The target is a ribosomal L7Ae/L30e/S12e/Gadd45 family protein from Lactobacillaceae, or possibly one domain of it, and the binder is a nanobody (VHH).

Target sequence: MNNQKYLNLIGIAKRAGKVVTGEAIILNAIRKHHVALLIIASDTGQATTKKFIDKAGSYNVTYHHLITRQQLSDAIGAPRTMIGITDRGFAKKLTEIKNN

Starting binder: QVQLQESGGGLVQAGGSLRLSCVASGRTSSLAYAVWFRQAPGKERKFVAAIADTITMYAESVKGRFTISRDNAKNTVHLQMNSLKPEDTAVYYCHSRDYRTLADYWGKGTQVTVSS

Predicted structure:
């Protein structure tokens, strides 16, 4: 997987207004089917990781658990352990980059 | 340091076309991507189109009408805008980010006005 292409696209998605942040906001967005892709930093604590992966699974939301908190935060421009991608086009491209 | 300069804006009738350019100068070798945003008076800045390497993304409102492209030899990104509508009226901004230093760069903008 090309991490820099992946991180760049996250950065674009954030600036395009296609990212939601904050655990409560992300959970609510998942319940409302507004999250096309959940991205969780690979170094997130086990309990939080399980909580969000289980929630994503319950609502058939794809998740990625690949990049570190530092990488995610650098791409976003603020400290973040997880984000929700709200746009299906961005989610599709991020998944395509992940699989290559 | 990097400077971004937009050009190509102007007044055009609905249905017409404009081609915007964004020229990057300075230490450009690690710029990750280029993005076009637009901002109408009193409104928030909105995403229009982006290009990173071979990947292009477009806002739904401009798909099929706008095309983003890059000329790496001239450090220039273009936005070809066809079938323009009055709702495309805005100041268009070019944005990029250095992936090594994490610095964000913005141009000063170019006005696009589409009359009915």
């Amino acid at each position: 997987m090309n991490n820099q292409k992946y991180l760049n696209l996250i950065g674009i998605a954030k600036r395009a207004g296609k990212v939601v942040t904050g655990e409560a906001i992300i959970l609510n967005a998942i319940r409302k089917h507004h999250v096309a892709l959940l991205i969780i930093a690979s170094d997130t604590g086990q309990a939080t990781t399980k909580k969000f992966i289980d929630k994503a699974g319950s609502y058939n939301v794809t998740y990625h658990h690949l990049i570190t908190r530092q990488q995610l935060s650098d791409a976003i421009g603020a400290p973040r352990t997880m984000i929700g991608i709200t746009d299906r086009g961005f989610a599709k491209k991020l998944t395509e980059i992940k699989n290559n | 340091q990097v400077q971004l300069q937009e050009s190509g804006g102007g007044l055009v009738q609905a249905g017409g076309s404009l081609r915007l350019s964004c020229v990057a100068s300075g230490r450009t070798s690690s710029l990750a991507y280029a993005v076009w945003f637009r901002q109408a008076p009193g409104k928030e800045r909105k995403f229009v189109a982006a290009i990173a390497d071979t990947i292009t993304m477009y806002a739904e409102s401009v798909k099929g009408r706008f095309t983003i492209s890059r000329d790496n030899a001239k450090n220039t990104v273009h936005l070809q805008m066809n079938s323009l509508k009055p709702e495309d009226t805005a100041v268009y901004y070019c944005h990029s980010r250095d992936y090594r230093t994490l610095a964000d760069y913005w141009g000063k903008g170019t006005q696009v006005t589409v009359s009915s």

The site is mostly helical, comprising target residues Q4, K5, N8, L9, G11, I12, R15, A16, D74, G89, F90, K93 and I97, along with D87 in a loop. Numbering is sequential along each chain and follows no antibody scheme. All structures are computed models, and all binding outcomes are predictions drawn from them.

## Variant 1: A32D

Binder A32, in CDR1, only grazes target N8. With A32D, affinity for the target will probably decrease. D32 finds no stable partner, although binder H95 gains a hydrogen bond to target R15. An unpaired charge beside the interface may be costly. The starting design remains the running best.

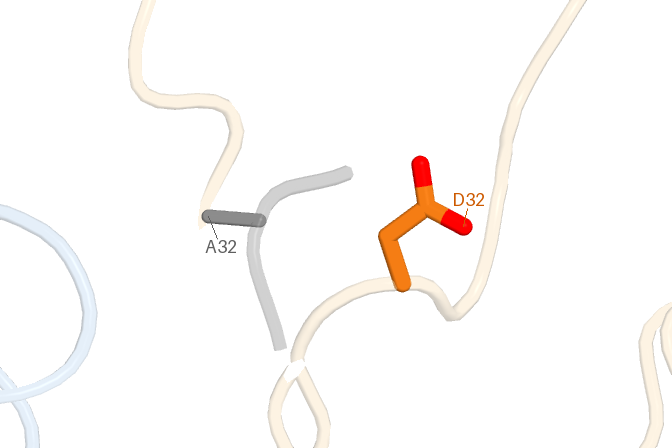
A32D, with the old binder laid onto the new pose and no target residue near enough to draw; close-ups show old side chains in gray, new ones in orange and target residues in blue. In every panel, a dashed line is a polar contact in that particular model; the text goes by what most predictions agree on, which may be fewer bonds.

## Variant 2: D104M

In CDR3, binder D104 forms a salt bridge with target R15. The likely effect of D104M is that binding gets neither stronger nor weaker. M104 packs against R15, while binder F47 loses contact with target F90. Packing along the arginine may compensate for the lost ion pair. D104 is retained.

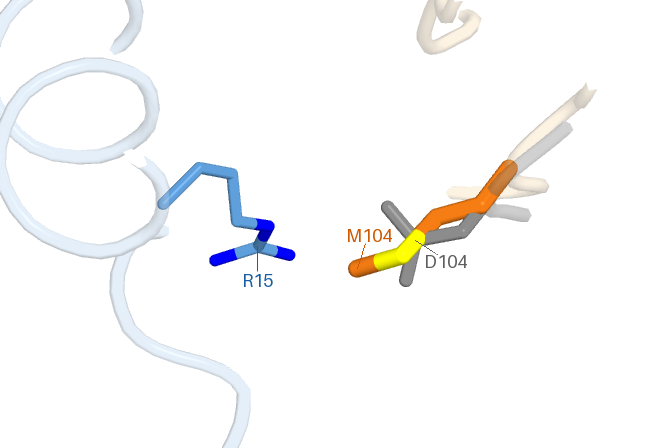
D104M beside target R15.

## Variant 3: Y33T and M57Q

Binder Y33 (CDR1) rests on target N8 and I12, and binder M57 (CDR2) on target G89, F90 and K93. Against the running best, the pair likely loses on binding by a wide margin. No reliable complex is modelled. Both mutations reduce nonpolar surface at the interface, a plausible cause, but their effects cannot be separated. Neither is kept.

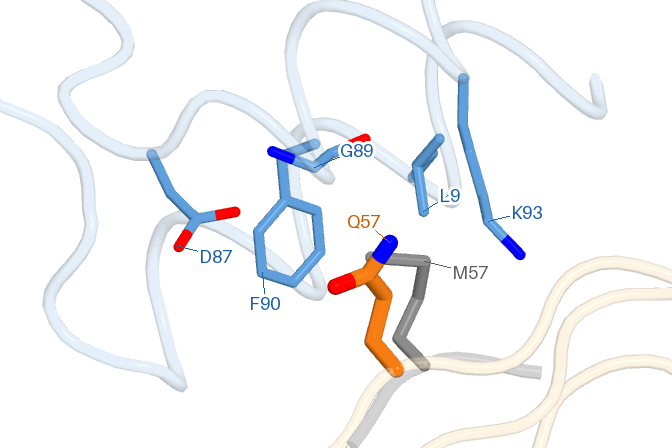
M57Q with target L9, D87, G89, F90 and K93.

## Variant 4: T54D

Binder T54, in CDR2, has no persistent contact with the target. Taken on its own, T54D appears to favor binding in the model. D54 takes over the salt bridge to target K5 from binder D53, and binder F47 loses contact with target F90. Position 54 may offer a carboxylate a better approach to the lysine. This variant becomes the running best.

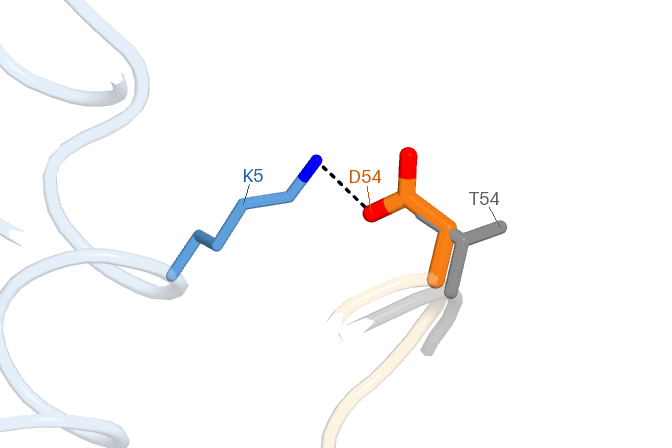
T54D beside target K5.

## Variant 5: Y33W

Binder Y33 now lies against target N8, G11 and I12. Under Y33W, the complex is predicted to stay about as stable as before. W33 covers target N8, I12 and R15, and binder F47 regains target F90. Binder R97 stops packing on target R15 and adds a hydrogen bond to the backbone of target A75. This helix face seems to accept either ring, and Y33 stays.

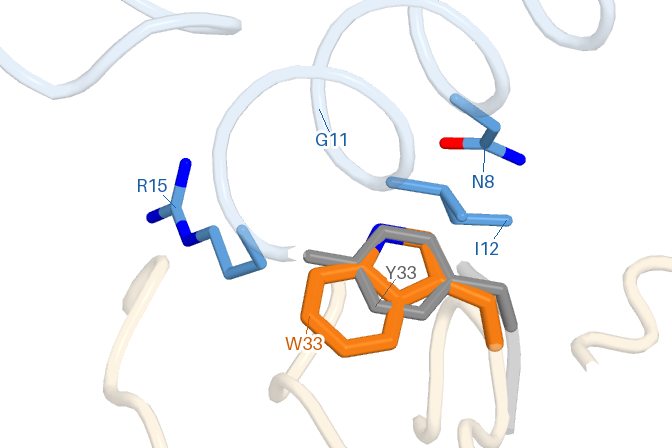
Y33W with target N8, G11, I12 and R15.

## Variant 6: L102F

Binder L102, in CDR3, packs against target D74. The L102F variant's affinity probably stays level with the running best. F102 makes the same contact, suggesting that the larger side chain finds little more to cover. The mutation is not kept.

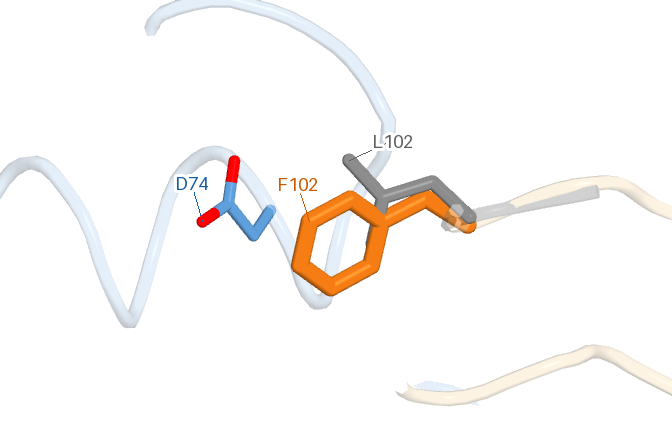
L102F beside target D74.

## Variant 7: D53V and D104Y

Binder D53 (CDR2) packs against target K5, and binder D104 pairs with target R15. With both mutations, affinity will probably stay put. V53 makes no lasting contact, while Y104 lies against R15. Binder H95 gains packing and a hydrogen bond with R15, and binder R97 moves away from that arginine and bonds to the backbone of target A75. Binder I55 loses target K93. Gains and losses may cancel, and the running best is unchanged.

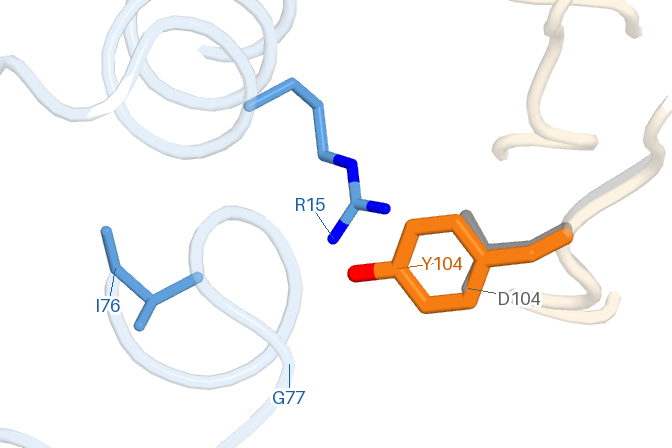
D104Y with target R15, I76 and G77.

## Variant 8: I55R and L102F

Binder I55, in CDR2, sits against target K5, K93 and I97, while binder L102 touches target D74. The likely effect of the pair is that binding gets much weaker. The model yields no dependable pose. L102F alone is predicted to be neutral, which points to I55R. An arginine here would presumably face repulsion from two lysines while giving up nonpolar packing. Neither mutation is kept.

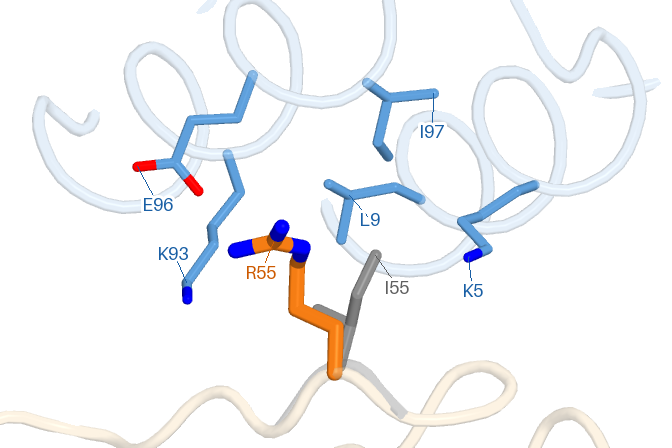
I55R, laid onto the earlier design's pose, with target K5, L9, K93, E96 and I97.

## Variant 9: A50P and I55P

In CDR2, binder A50 contacts target I12, and binder I55 contacts target K5, K93 and I97. Against the running best, the double mutation likely loses heavily on binding. No trustworthy pose emerges. Proline restricts the backbone and lacks an amide hydrogen, so either mutation could distort CDR2. Both are discarded.

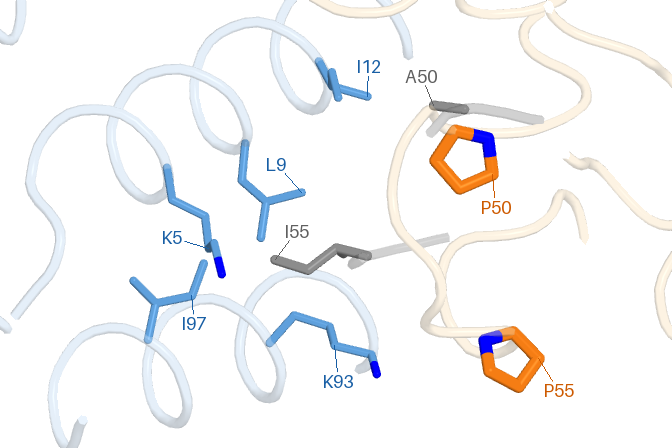
A50P and I55P, laid onto the earlier design's pose, with target K5, L9, I12, K93 and I97.

## Variant 10: A52S

Binder A52, in CDR2, just brushes target I12. On its own, A52S appears to improve predicted binding. S52 lightly touches target N8 and I12, binder I55 gains packing on target L9, and binder R97 no longer packs on target R15. The serine's own contacts do not explain the gain, which may reflect a small shift of the loop. A52S joins T54D in the running best.

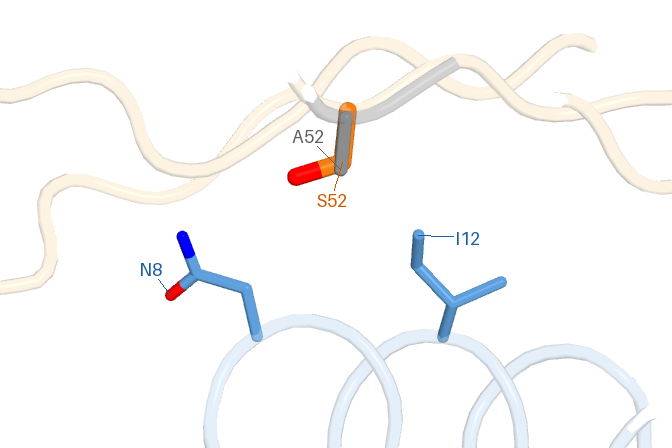
A52S with target N8 and I12.

## Variant 11: D104E

Binder D104 still forms its salt bridge with target R15. After D104E, the complex is expected to hold as before. E104 keeps the bridge, presumably because the flexible arginine accommodates the extra methylene. D104 is retained.

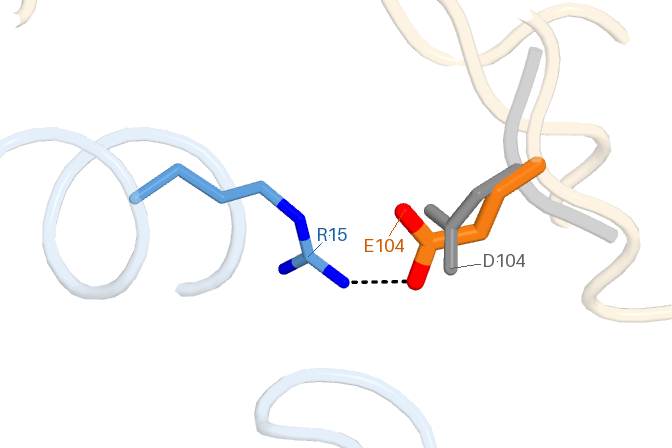
D104E beside target R15.

## Variant 12: Y99F and L102F

In CDR3, binder Y99 packs on target Q4 and binder L102 on target D74. This variant's affinity probably stays level with the running best. Each phenylalanine keeps its predecessor's contact, suggesting that the tyrosine hydroxyl contributes little. Neither mutation is carried forward.

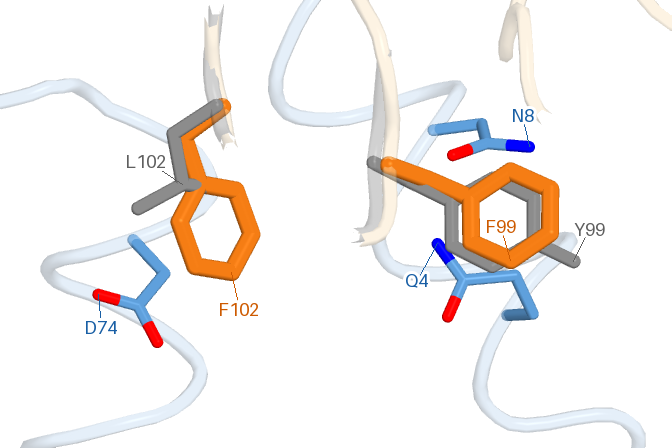
Y99F and L102F with target Q4, N8 and D74.

## Variant 13: Y33F and R97Q

Binder Y33 covers target N8, G11 and I12. Binder R97, in CDR3, hydrogen-bonds to the backbone of target D74 but lies near the like charge of target R15. With both mutations, affinity will probably increase. F33 packs on target G11, I12 and R15, while Q97 loses the backbone bond and only skims R15. Binder F47 gains packing on R15, and binder H95 a hydrogen bond to it. Relief of repulsion and a better-seated ring are both plausible, but neither mutation is tested alone. Both enter the running best.

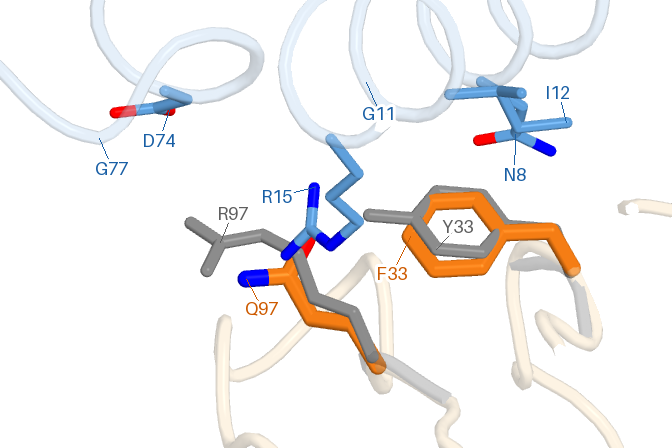
Y33F and R97Q with target N8, G11, I12, R15, D74 and G77.

## Variant 14: D53W

Binder D53 now makes only marginal contact with target K5. The likely effect of D53W is that binding hardly changes. W53 packs on target N2 and K5, and binder S52 gains a hydrogen bond to target N8. Contacts at this edge of the site may be too exposed to add much. D53 stays.

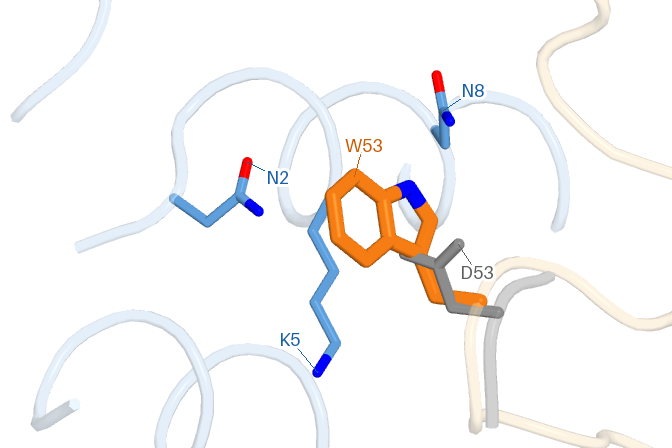
D53W with target N2, K5 and N8.

## Variant 15: A50W

Binder A50 lies against target I12. Against the running best, A50W likely loses on binding by a large margin. The complex cannot be modelled with confidence. An indole probably does not fit where a methyl group meets the target helix. A50 is retained.

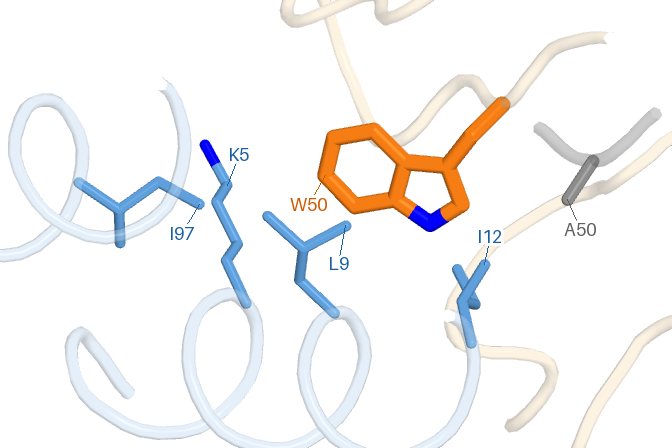
A50W with target K5, L9, I12 and I97.

## Variant 16: L102K

Binder L102 rests against target D74. Taken on its own, L102K appears to disfavor binding in the model. K102 keeps the packing and adds a salt bridge to D74, so the contacts do not explain the loss. The ion pair may not repay the cost of desolvating and ordering a lysine. The mutation is not kept.

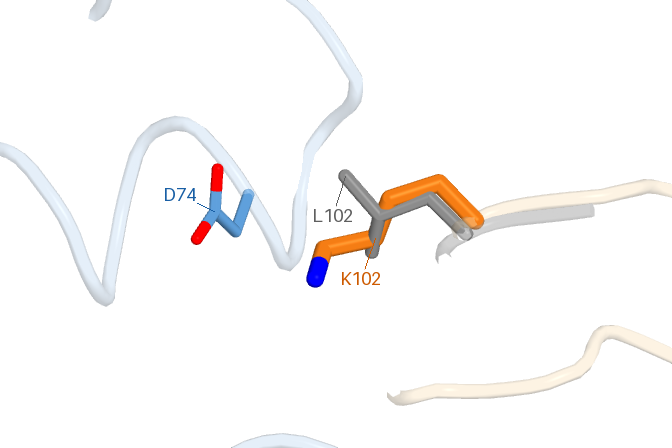
L102K beside target D74.

## Final design

The best design overall is variant 13, which carries Y33F, A52S, T54D and R97Q. Its interface is modelled with confidence, and it is predicted to bind far better than the starting design.

Final binder: QVQLQESGGGLVQAGGSLRLSCVASGRTSSLAFAVWFRQAPGKERKFVAAISDDITMYAESVKGRFTISRDNAKNTVHLQMNSLKPEDTAVYYCHSQDYRTLADYWGKGTQVTVSS

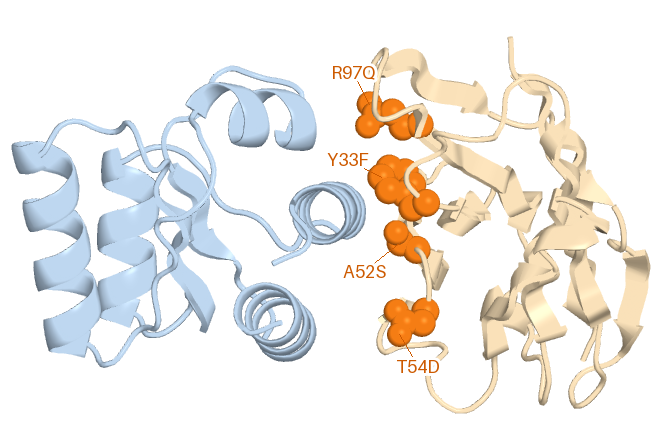
The final complex, with the target in pale blue, the binder in pale orange and side chains that differ from the start as orange spheres.

## What the predictions favor

The predictions favor a largely nonpolar surface over target G11, I12, R15 and A16. Binder position 33 suits an aromatic ring, supported by framework F37 and F47, and position 50 suits the small alanine. Binder A32 packs on target N8 and hydrogen-bonds to it through the backbone, with serine favored over alanine nearby at binder position 52. Binder I55 covers target K5, L9, K93 and I97, and binder M57 covers target G89, F90 and K93. Both seem best left hydrophobic, although neither is mutated alone.

Target K5 favors an acid at binder position 54. Around target R15, the best model has a hydrogen bond from binder H95, a salt bridge from binder D104 and a neutral residue at binder position 97. The bridge appears replaceable by packing, and binder positions 53, 99 and 102 tolerate the uncharged replacements tried without clear gain.

The predictions argue against aspartate at binder position 32, bulk at 50, arginine at 55 and lysine at 102. They also disfavor prolines at 50 and 55 together, and polar replacements at 33 and 57 together.